The binder covers a stretch of beta strands on a bacterial DUF2917 domain-containing protein, a surface where isoleucines and threonines lie among glutamates and other polar side chains. The binder is a nanobody, and it reaches this patch with its CDR3 loop.

The target sequence: MSIDAHPGKAPLAPPAPRAWGSLVADRQTSQVLRLVLADRSVSFPIGELKRWEHIAGGQESLIIQTSREIVTVEGQHLTEVRQALDDVRLCELRSPATKATARTGPVVRRITIEPA

The starting nanobody: QVQLQESGGGLVQPGGSLRLSCAASGFTFSSYHMSWVRQAPGEGREWVSYIKSSGDTTYYADSVKGRFTIARDNVKNTLYLLMDSLKSDDTAVYYCARSRSTFPVPRILSLFDVWGQGTQVTVSS

Structure prediction before any mutation:
Amino acid sequence: MSIDAHPGKAPLAPPAPRAWGSLVADRQTSQVLRLVLADRSVSFPIGELKRWEHIAGGQESLIIQTSREIVTVEGQHLTEVRQALDDVRLCELRSPATKATARTGPVVRRITIEPA
Amino acid sequence: QVQLQESGGGLVQPGGSLRLSCAASGFTFSSYHMSWVRQAPGEGREWVSYIKSSGDTTYYADSVKGRFTIARDNVKNTLYLLMDSLKSDDTAVYYCARSRSTFPVPRILSLFDVWGQGTQVTVSS
């Protein structure tokens, strides 16, 4: 065993967490979608997500039907969130506490959960 | 183009009744869920009632349940609100609104993309 005599520091910091949520790693699929709200977190097994609708435009909505509830995500630039759902990679979605300053990433303004 | 126009508002005594109508034009009315929303002076908009595109399912705010009836006529492209047992708290401008979602989410007002100009309902003794 000749070496790896140069185990330097990891050359890259982990990517900064997304303010709006989290994805599972490439080649993995999420098992749960967790909604992090101001006062609670609500988790849905992925099998409970039945259908979703992305309404694009200046003010956007992503509406997710579950077995017993309808989840409405209001925000901007939600295409990446919808794609993460399509790919079964979205594991967490957060209602943000602070205003995002980025002009091109997803911004989640409000998450509402209502009975279906 | 796409328009909603309310009518039927007016002055009525407590305990009275009114029927509001909302004429829709410029879009396929039968494809959209529809809503009534009201705004009292100095207040925010308050969702009142909602009906699915087919007319088979209706929803009401607790404050009007049992007193108001929403209906639609998909042949005449008209939405209705029959208001019975009116109270002074019902005084408001009543708006007809179209939902842009295929899901029935009546309490998410940001999903209503077309609004009428409103009709005033005043309940006063």

Residues are numbered sequentially along each chain, not by an antibody scheme. The structures and binding effects here, however plausible, are computed predictions rather than measurements. Each design edits the best one so far, called the reference.

Problem: Would P106R likely compromise the binder's hold on the target?

Solution: Unlikely; the hold is predicted to tighten. The proline, in CDR3, has no lasting contact with the target. Arginine forms a salt bridge and a backbone hydrogen bond with target E114, and hydrogen bonds to the backbone of target P115. These gains seem to outweigh binder V105 losing contact with target I70. P106R joins the reference.

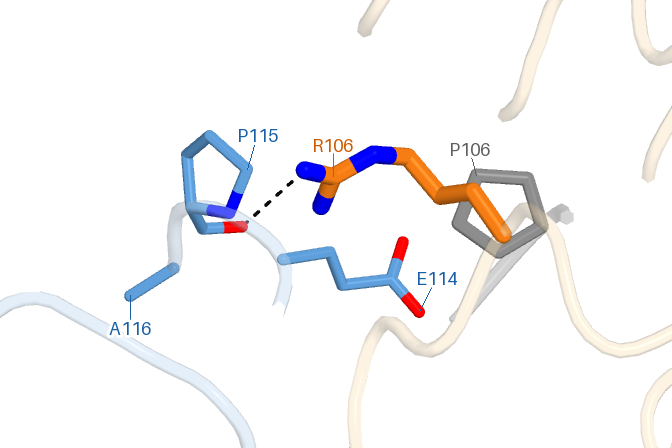
P106R, with the old side chain in gray, the new one in orange, and target E114, P115 and A116 in blue. Dashes in these pictures mark polar contacts in a single prediction; the discussion ignores those that don't recur across predictions.

Problem: Were the binder to carry S101N, how would it fare?

Solution: Likely far worse than the reference. Serine hydrogen bonds to target E53. Asparagine gives that up to rest against target I63, and neighboring binder T102 stops packing against E53. A small hydroxyl appears to suit this glutamate better than a longer amide.

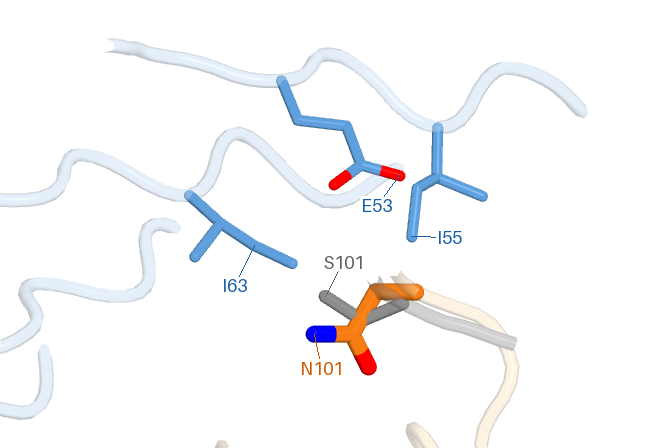
S101N beside target E53, I55 and I63.

Problem: Is binding enhanced by V105R?

Solution: No, it is predicted to be greatly diminished. Valine lies against target I63, whereas the arginine design has no reliably placed complex. A long, charged side chain may fit this nonpolar spot poorly.

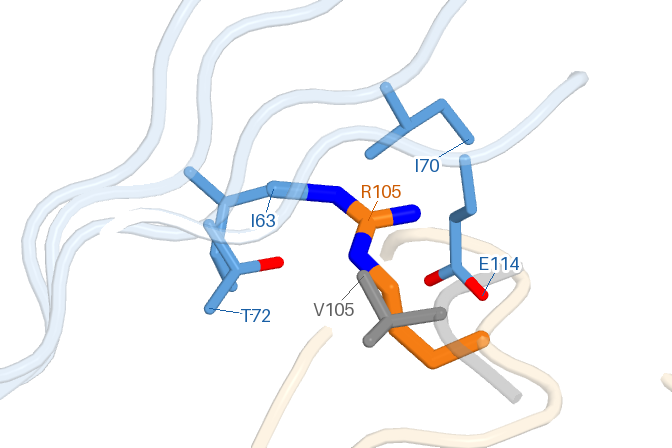
V105R with target I63, I70, T72 and E114.

Problem: Would R107Y make a stronger or a weaker candidate?

Solution: Neither; it is predicted to be equivalent. In the reference, arginine only grazes target E114. Tyrosine makes fuller contact there without apparent benefit, so R107 stays.

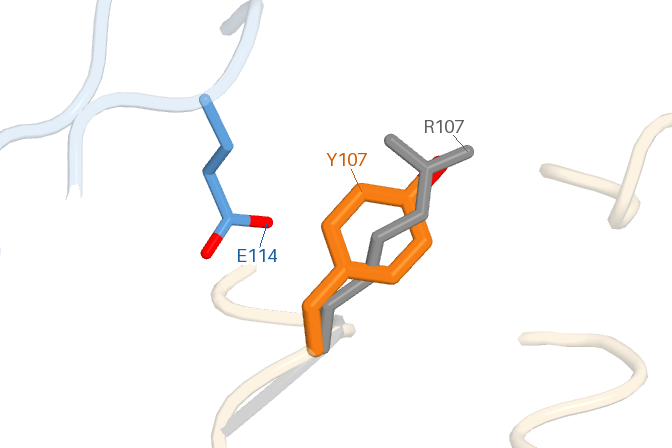
R107Y next to target E114.

Problem: If we introduce S99D, should we expect the binder to improve?

Solution: No, expect a steep decline. Serine, near the start of CDR3, has no persistent target contact, and with aspartate the binding arrangement becomes uncertain. Contacts do not explain this, though the new charge might disturb the loop's shape.

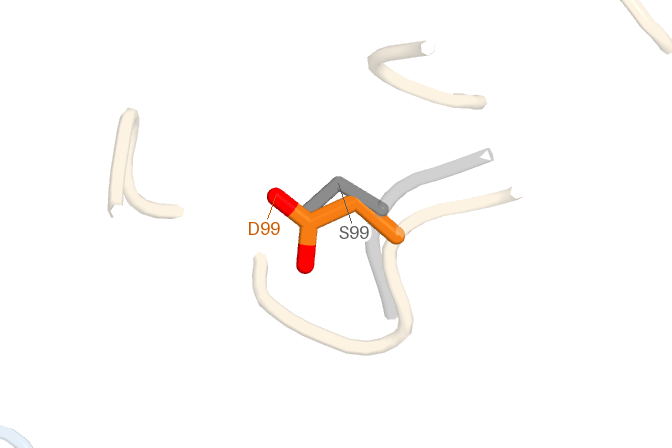
S99D, with no target residue near enough to show.

Problem: Can I108T out-bind the reference?

Solution: Yes, the prediction is that it can. Isoleucine sits against target T72, E74 and T112, while threonine keeps only T72 and E74. Binder L111 also shifts from target I63 to S61. A smaller branched side chain may settle more easily against these strands. I108T is carried forward alongside P106R.

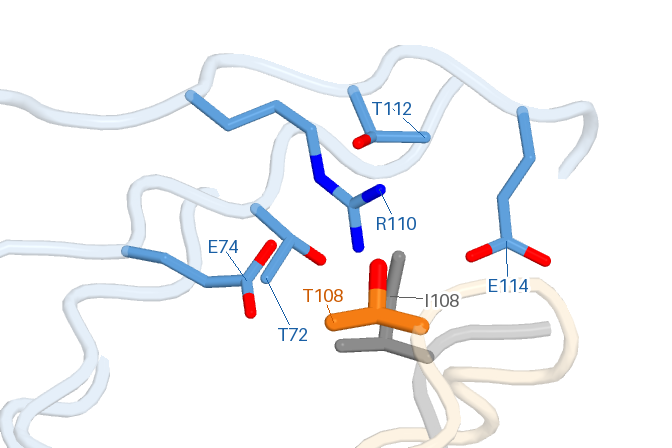
I108T among target T72, E74, R110, T112 and E114.

Problem: Would S110L likely compromise the binder's hold?

Solution: Yes, a looser hold is predicted. Serine hydrogen bonds to target E74. Leucine touches target Q59 and E74, and binder L111 moves back from target S61 to I63. Nonpolar contact is probably a poor substitute for a hydrogen bond to a carboxylate.

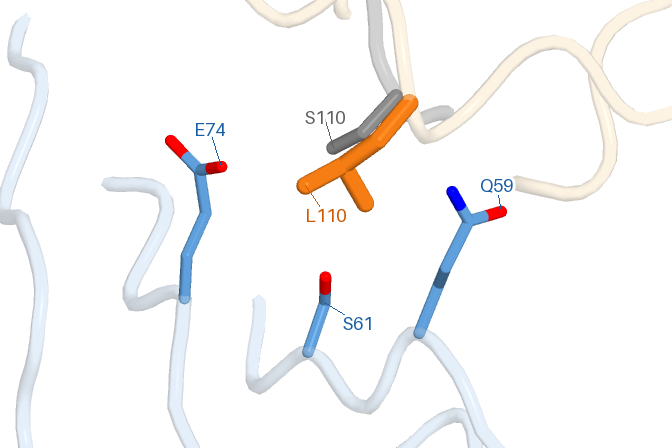
S110L near target Q59, S61 and E74.

Problem: Were the binder to carry V105A, how would it fare?

Solution: Likely on par with the reference. Valine's packing against target I63 gives way to glancing contacts with target I63, I70, T72 and E114. Binder L111 trades target S61 for I63, which may compensate. The reference keeps valine.

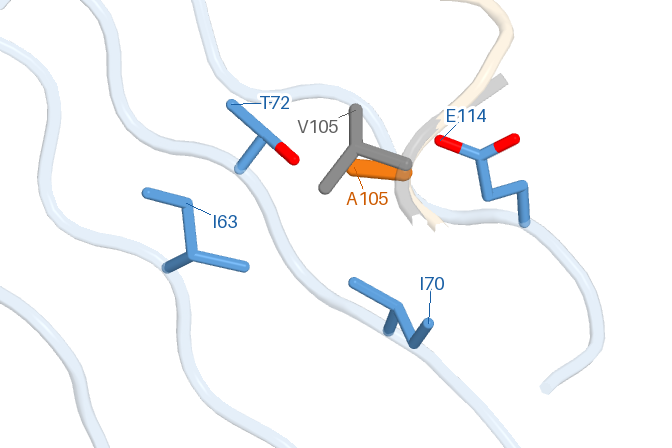
V105A with target I63, I70, T72 and E114.

Problem: Is binding enhanced by T108V?

Solution: Yes, predicted binding is enhanced. Valine keeps threonine's contacts with target T72 and E74 and regains target T112. It has nearly threonine's shape, with a methyl replacing the hydroxyl. Since isoleucine reaches the same residues yet fares worse than either, the site seems to favor a compact side chain, preferably nonpolar. The reference now carries R106 and V108.

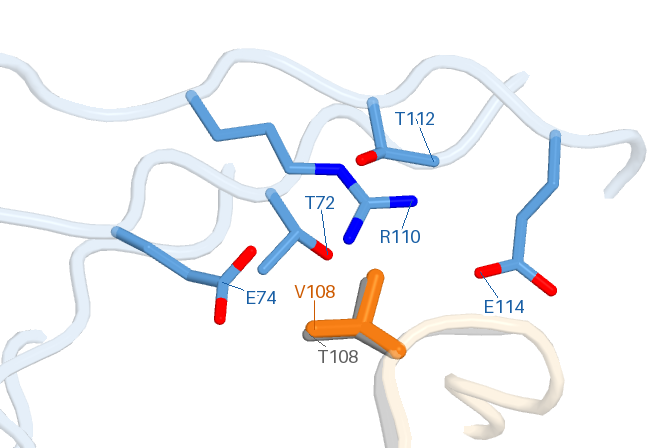
T108V among target T72, E74, R110, T112 and E114.

Problem: Would F103L make a stronger or a weaker candidate?

Solution: Neither; the two look equivalent in prediction. Phenylalanine spreads across target R51, W52, E53, I63 and Q65. Leucine retains R51, I63 and Q65, suggesting that a smaller hydrophobic group supplies the packing that matters. F103 remains.

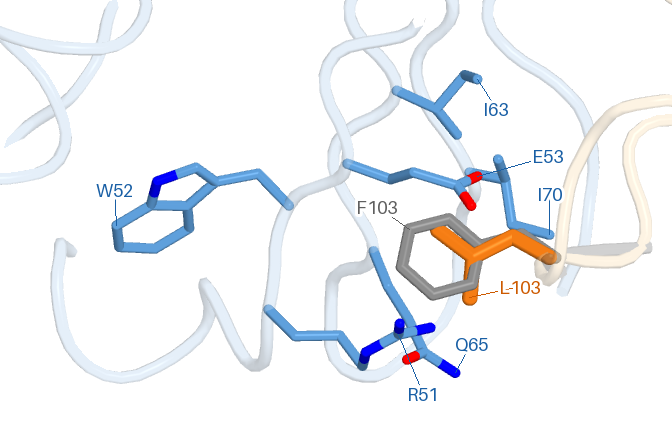
F103L against target R51, W52, E53, I63, Q65 and I70.

Problem: If we introduce V108G, should we expect an improvement?

Solution: No, expect a large decline. Glycine has no side chain to replace valine's packing against target T72, E74 and T112, and binder R100 loses its packing with target Q59. Shrinking this position apparently helps only while some contact survives. Glycine may also make the loop floppier.

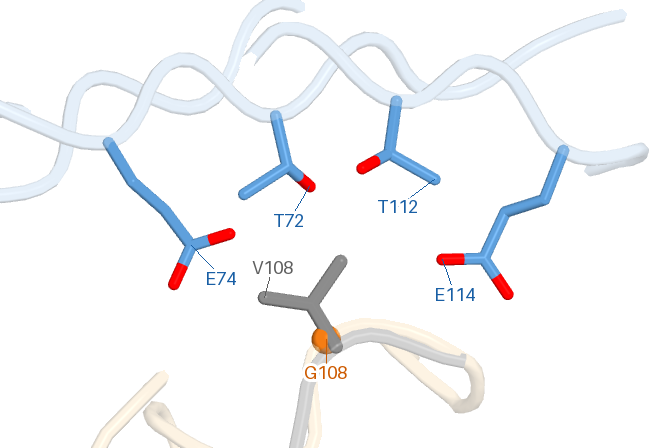
V108G with target T72, E74, T112 and E114.

Problem: Can T102R out-bind the reference?

Solution: No, a tie is predicted. Threonine meets target E53 through packing, a side-chain hydrogen bond and a backbone hydrogen bond. Arginine keeps only the backbone bond, which hints that this is the important interaction. T102 is retained.

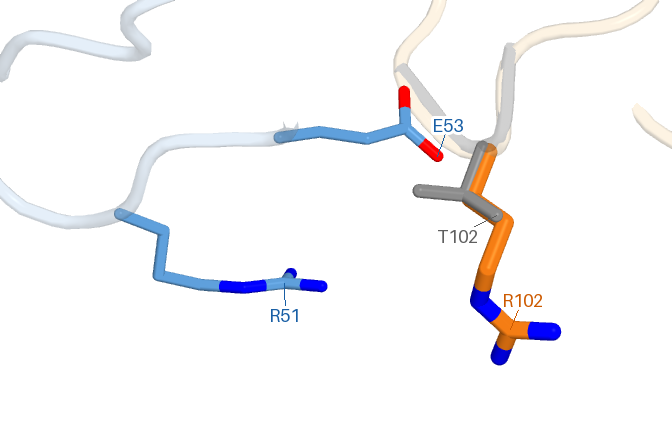
T102R beside target R51 and E53.

Problem: Would F103D likely compromise the binder's hold?

Solution: Yes, the hold is expected to weaken. Aspartate gains a salt bridge with target R51 and still touches target I63, but loses the rest of the ring's broad contact and puts negative charge near target E53. Binder T102 also stops packing against E53. Repulsion and lost packing probably cost more than the salt bridge returns.

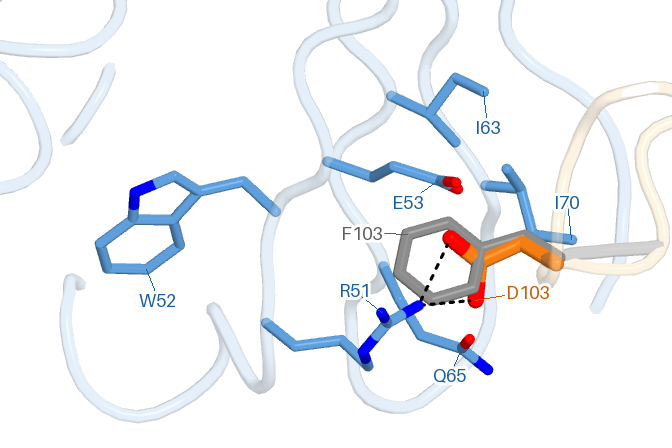
F103D against target R51, W52, E53, I63, Q65 and I70.

Problem: Were the binder to carry V105Y, how would it fare?

Solution: Likely much worse than the reference. Tyrosine loses valine's contact with target I63 and merely brushes target E114. Binder R100 trades packing with target Q59 for a hydrogen bond to the backbone of target A56, binder T102 gains one to target R51, and binder F103 leaves target W52. With alanine tolerated and arginine disfavored, the likely lesson is that position 105 has little room.

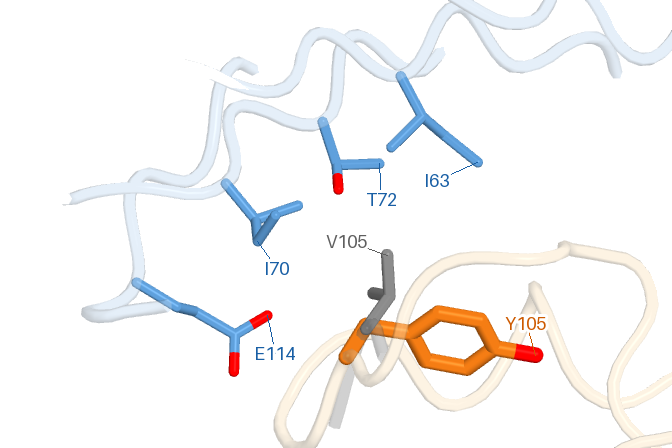
V105Y with target I63, I70, T72 and E114.

Problem: Is binding enhanced by S101D?

Solution: No, predicted binding falls sharply. The serine that hydrogen bonds to target E53 becomes a carboxylate, and no dependable bound arrangement emerges. Charge repulsion is plausible, but neutral asparagine also does badly, so losing the small hydroxyl may be the shared cause.

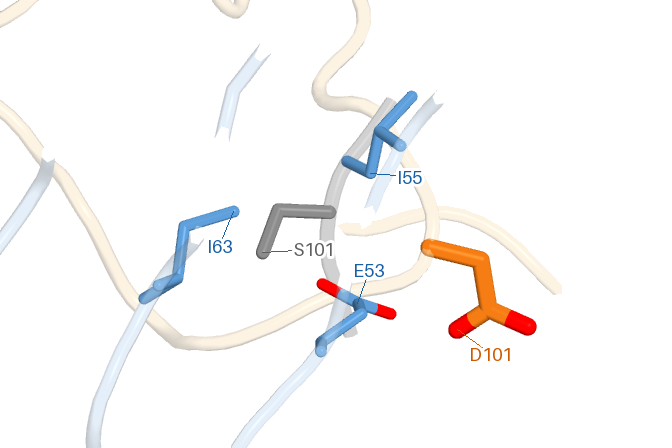
S101D overlaid on the reference pose, with target E53, I55 and I63.

Problem: With V108 now in the binder, would R107Y make a stronger or a weaker candidate?

Solution: Neither; again the prediction is about the same. Here arginine and tyrosine both lie against target E114 and form a backbone hydrogen bond with it. Neither interaction needs a positive charge, which may explain the tie. The reference is unchanged.

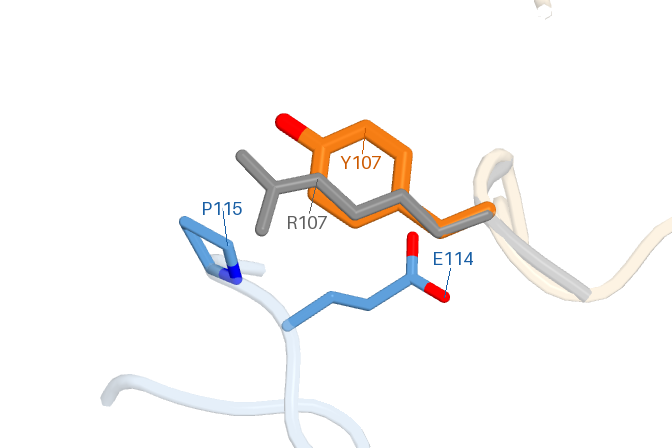
R107Y next to target E114 and P115.

Problem: If we introduce S110L into this V108 reference, should we expect an improvement?

Solution: No, expect a decline, this time a large one. Serine's hydrogen bond to target E74 disappears again. Leucine now rests only against target Q59, which binder R100 no longer packs against. That additional loss may account for the heavier penalty.

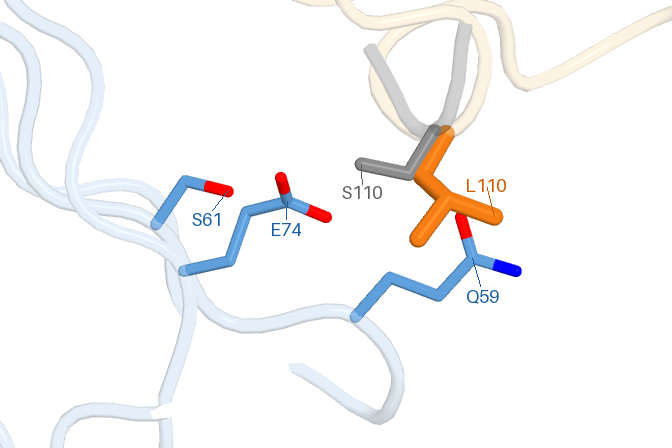
S110L near target Q59, S61 and E74.

Problem: Can S110D out-bind the reference?

Solution: No, it is predicted to fall far short. The design cannot be placed on the target with confidence. Like leucine, a charged aspartate cannot donate serine's hydrogen bond to target E74, and it may repel that glutamate as well.

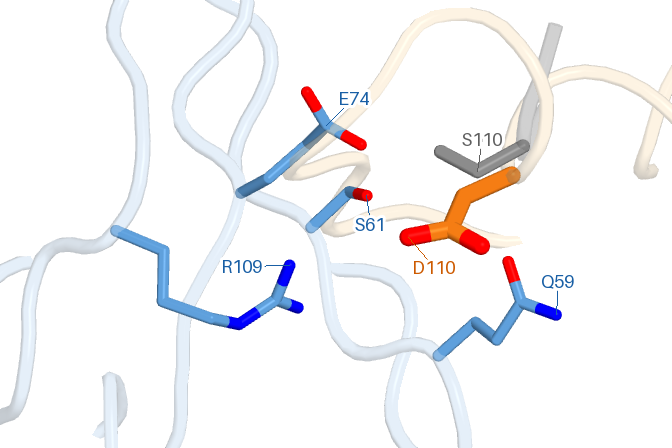
S110D overlaid on the reference pose, with target Q59, S61, E74 and R109.

The best design overall is P106R+I108V, with the valine reached by way of threonine. It is predicted to bind far better than the starting nanobody, and its interface is modelled with confidence.

Its sequence: QVQLQESGGGLVQPGGSLRLSCAASGFTFSSYHMSWVRQAPGEGREWVSYIKSSGDTTYYADSVKGRFTIARDNVKNTLYLLMDSLKSDDTAVYYCARSRSTFPVRRVLSLFDVWGQGTQVTVSS

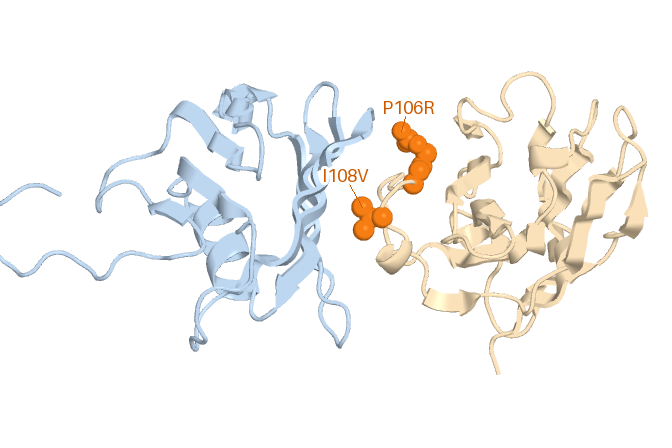
The final complex, with the target in pale blue, the binder in pale orange and the side chains changed by P106R+I108V as orange spheres.

What does this target want from a binder? The predictions favor a CDR3 that gives the target's glutamates polar partners while covering the nonpolar surface between them. On the binder, that means serine at 101 for target E53, serine at 110 for target E74, and arginine at 106 for target E114 and the adjoining backbone.

For packing, they favor phenylalanine or leucine at binder position 103, a small valine or alanine at 105, and valine at 108. Binder R100, P104 and L111 also contact the target, but their preferences are untested. Binder positions 102 and 107 tolerate the replacements tried, perhaps because their backbone hydrogen bonds matter most.

The edits to avoid, by these predictions, are bulky side chains at 105, glycine at 108, giving up the serine at 101 or 110, and aspartate at 99, 101, 103 or 110.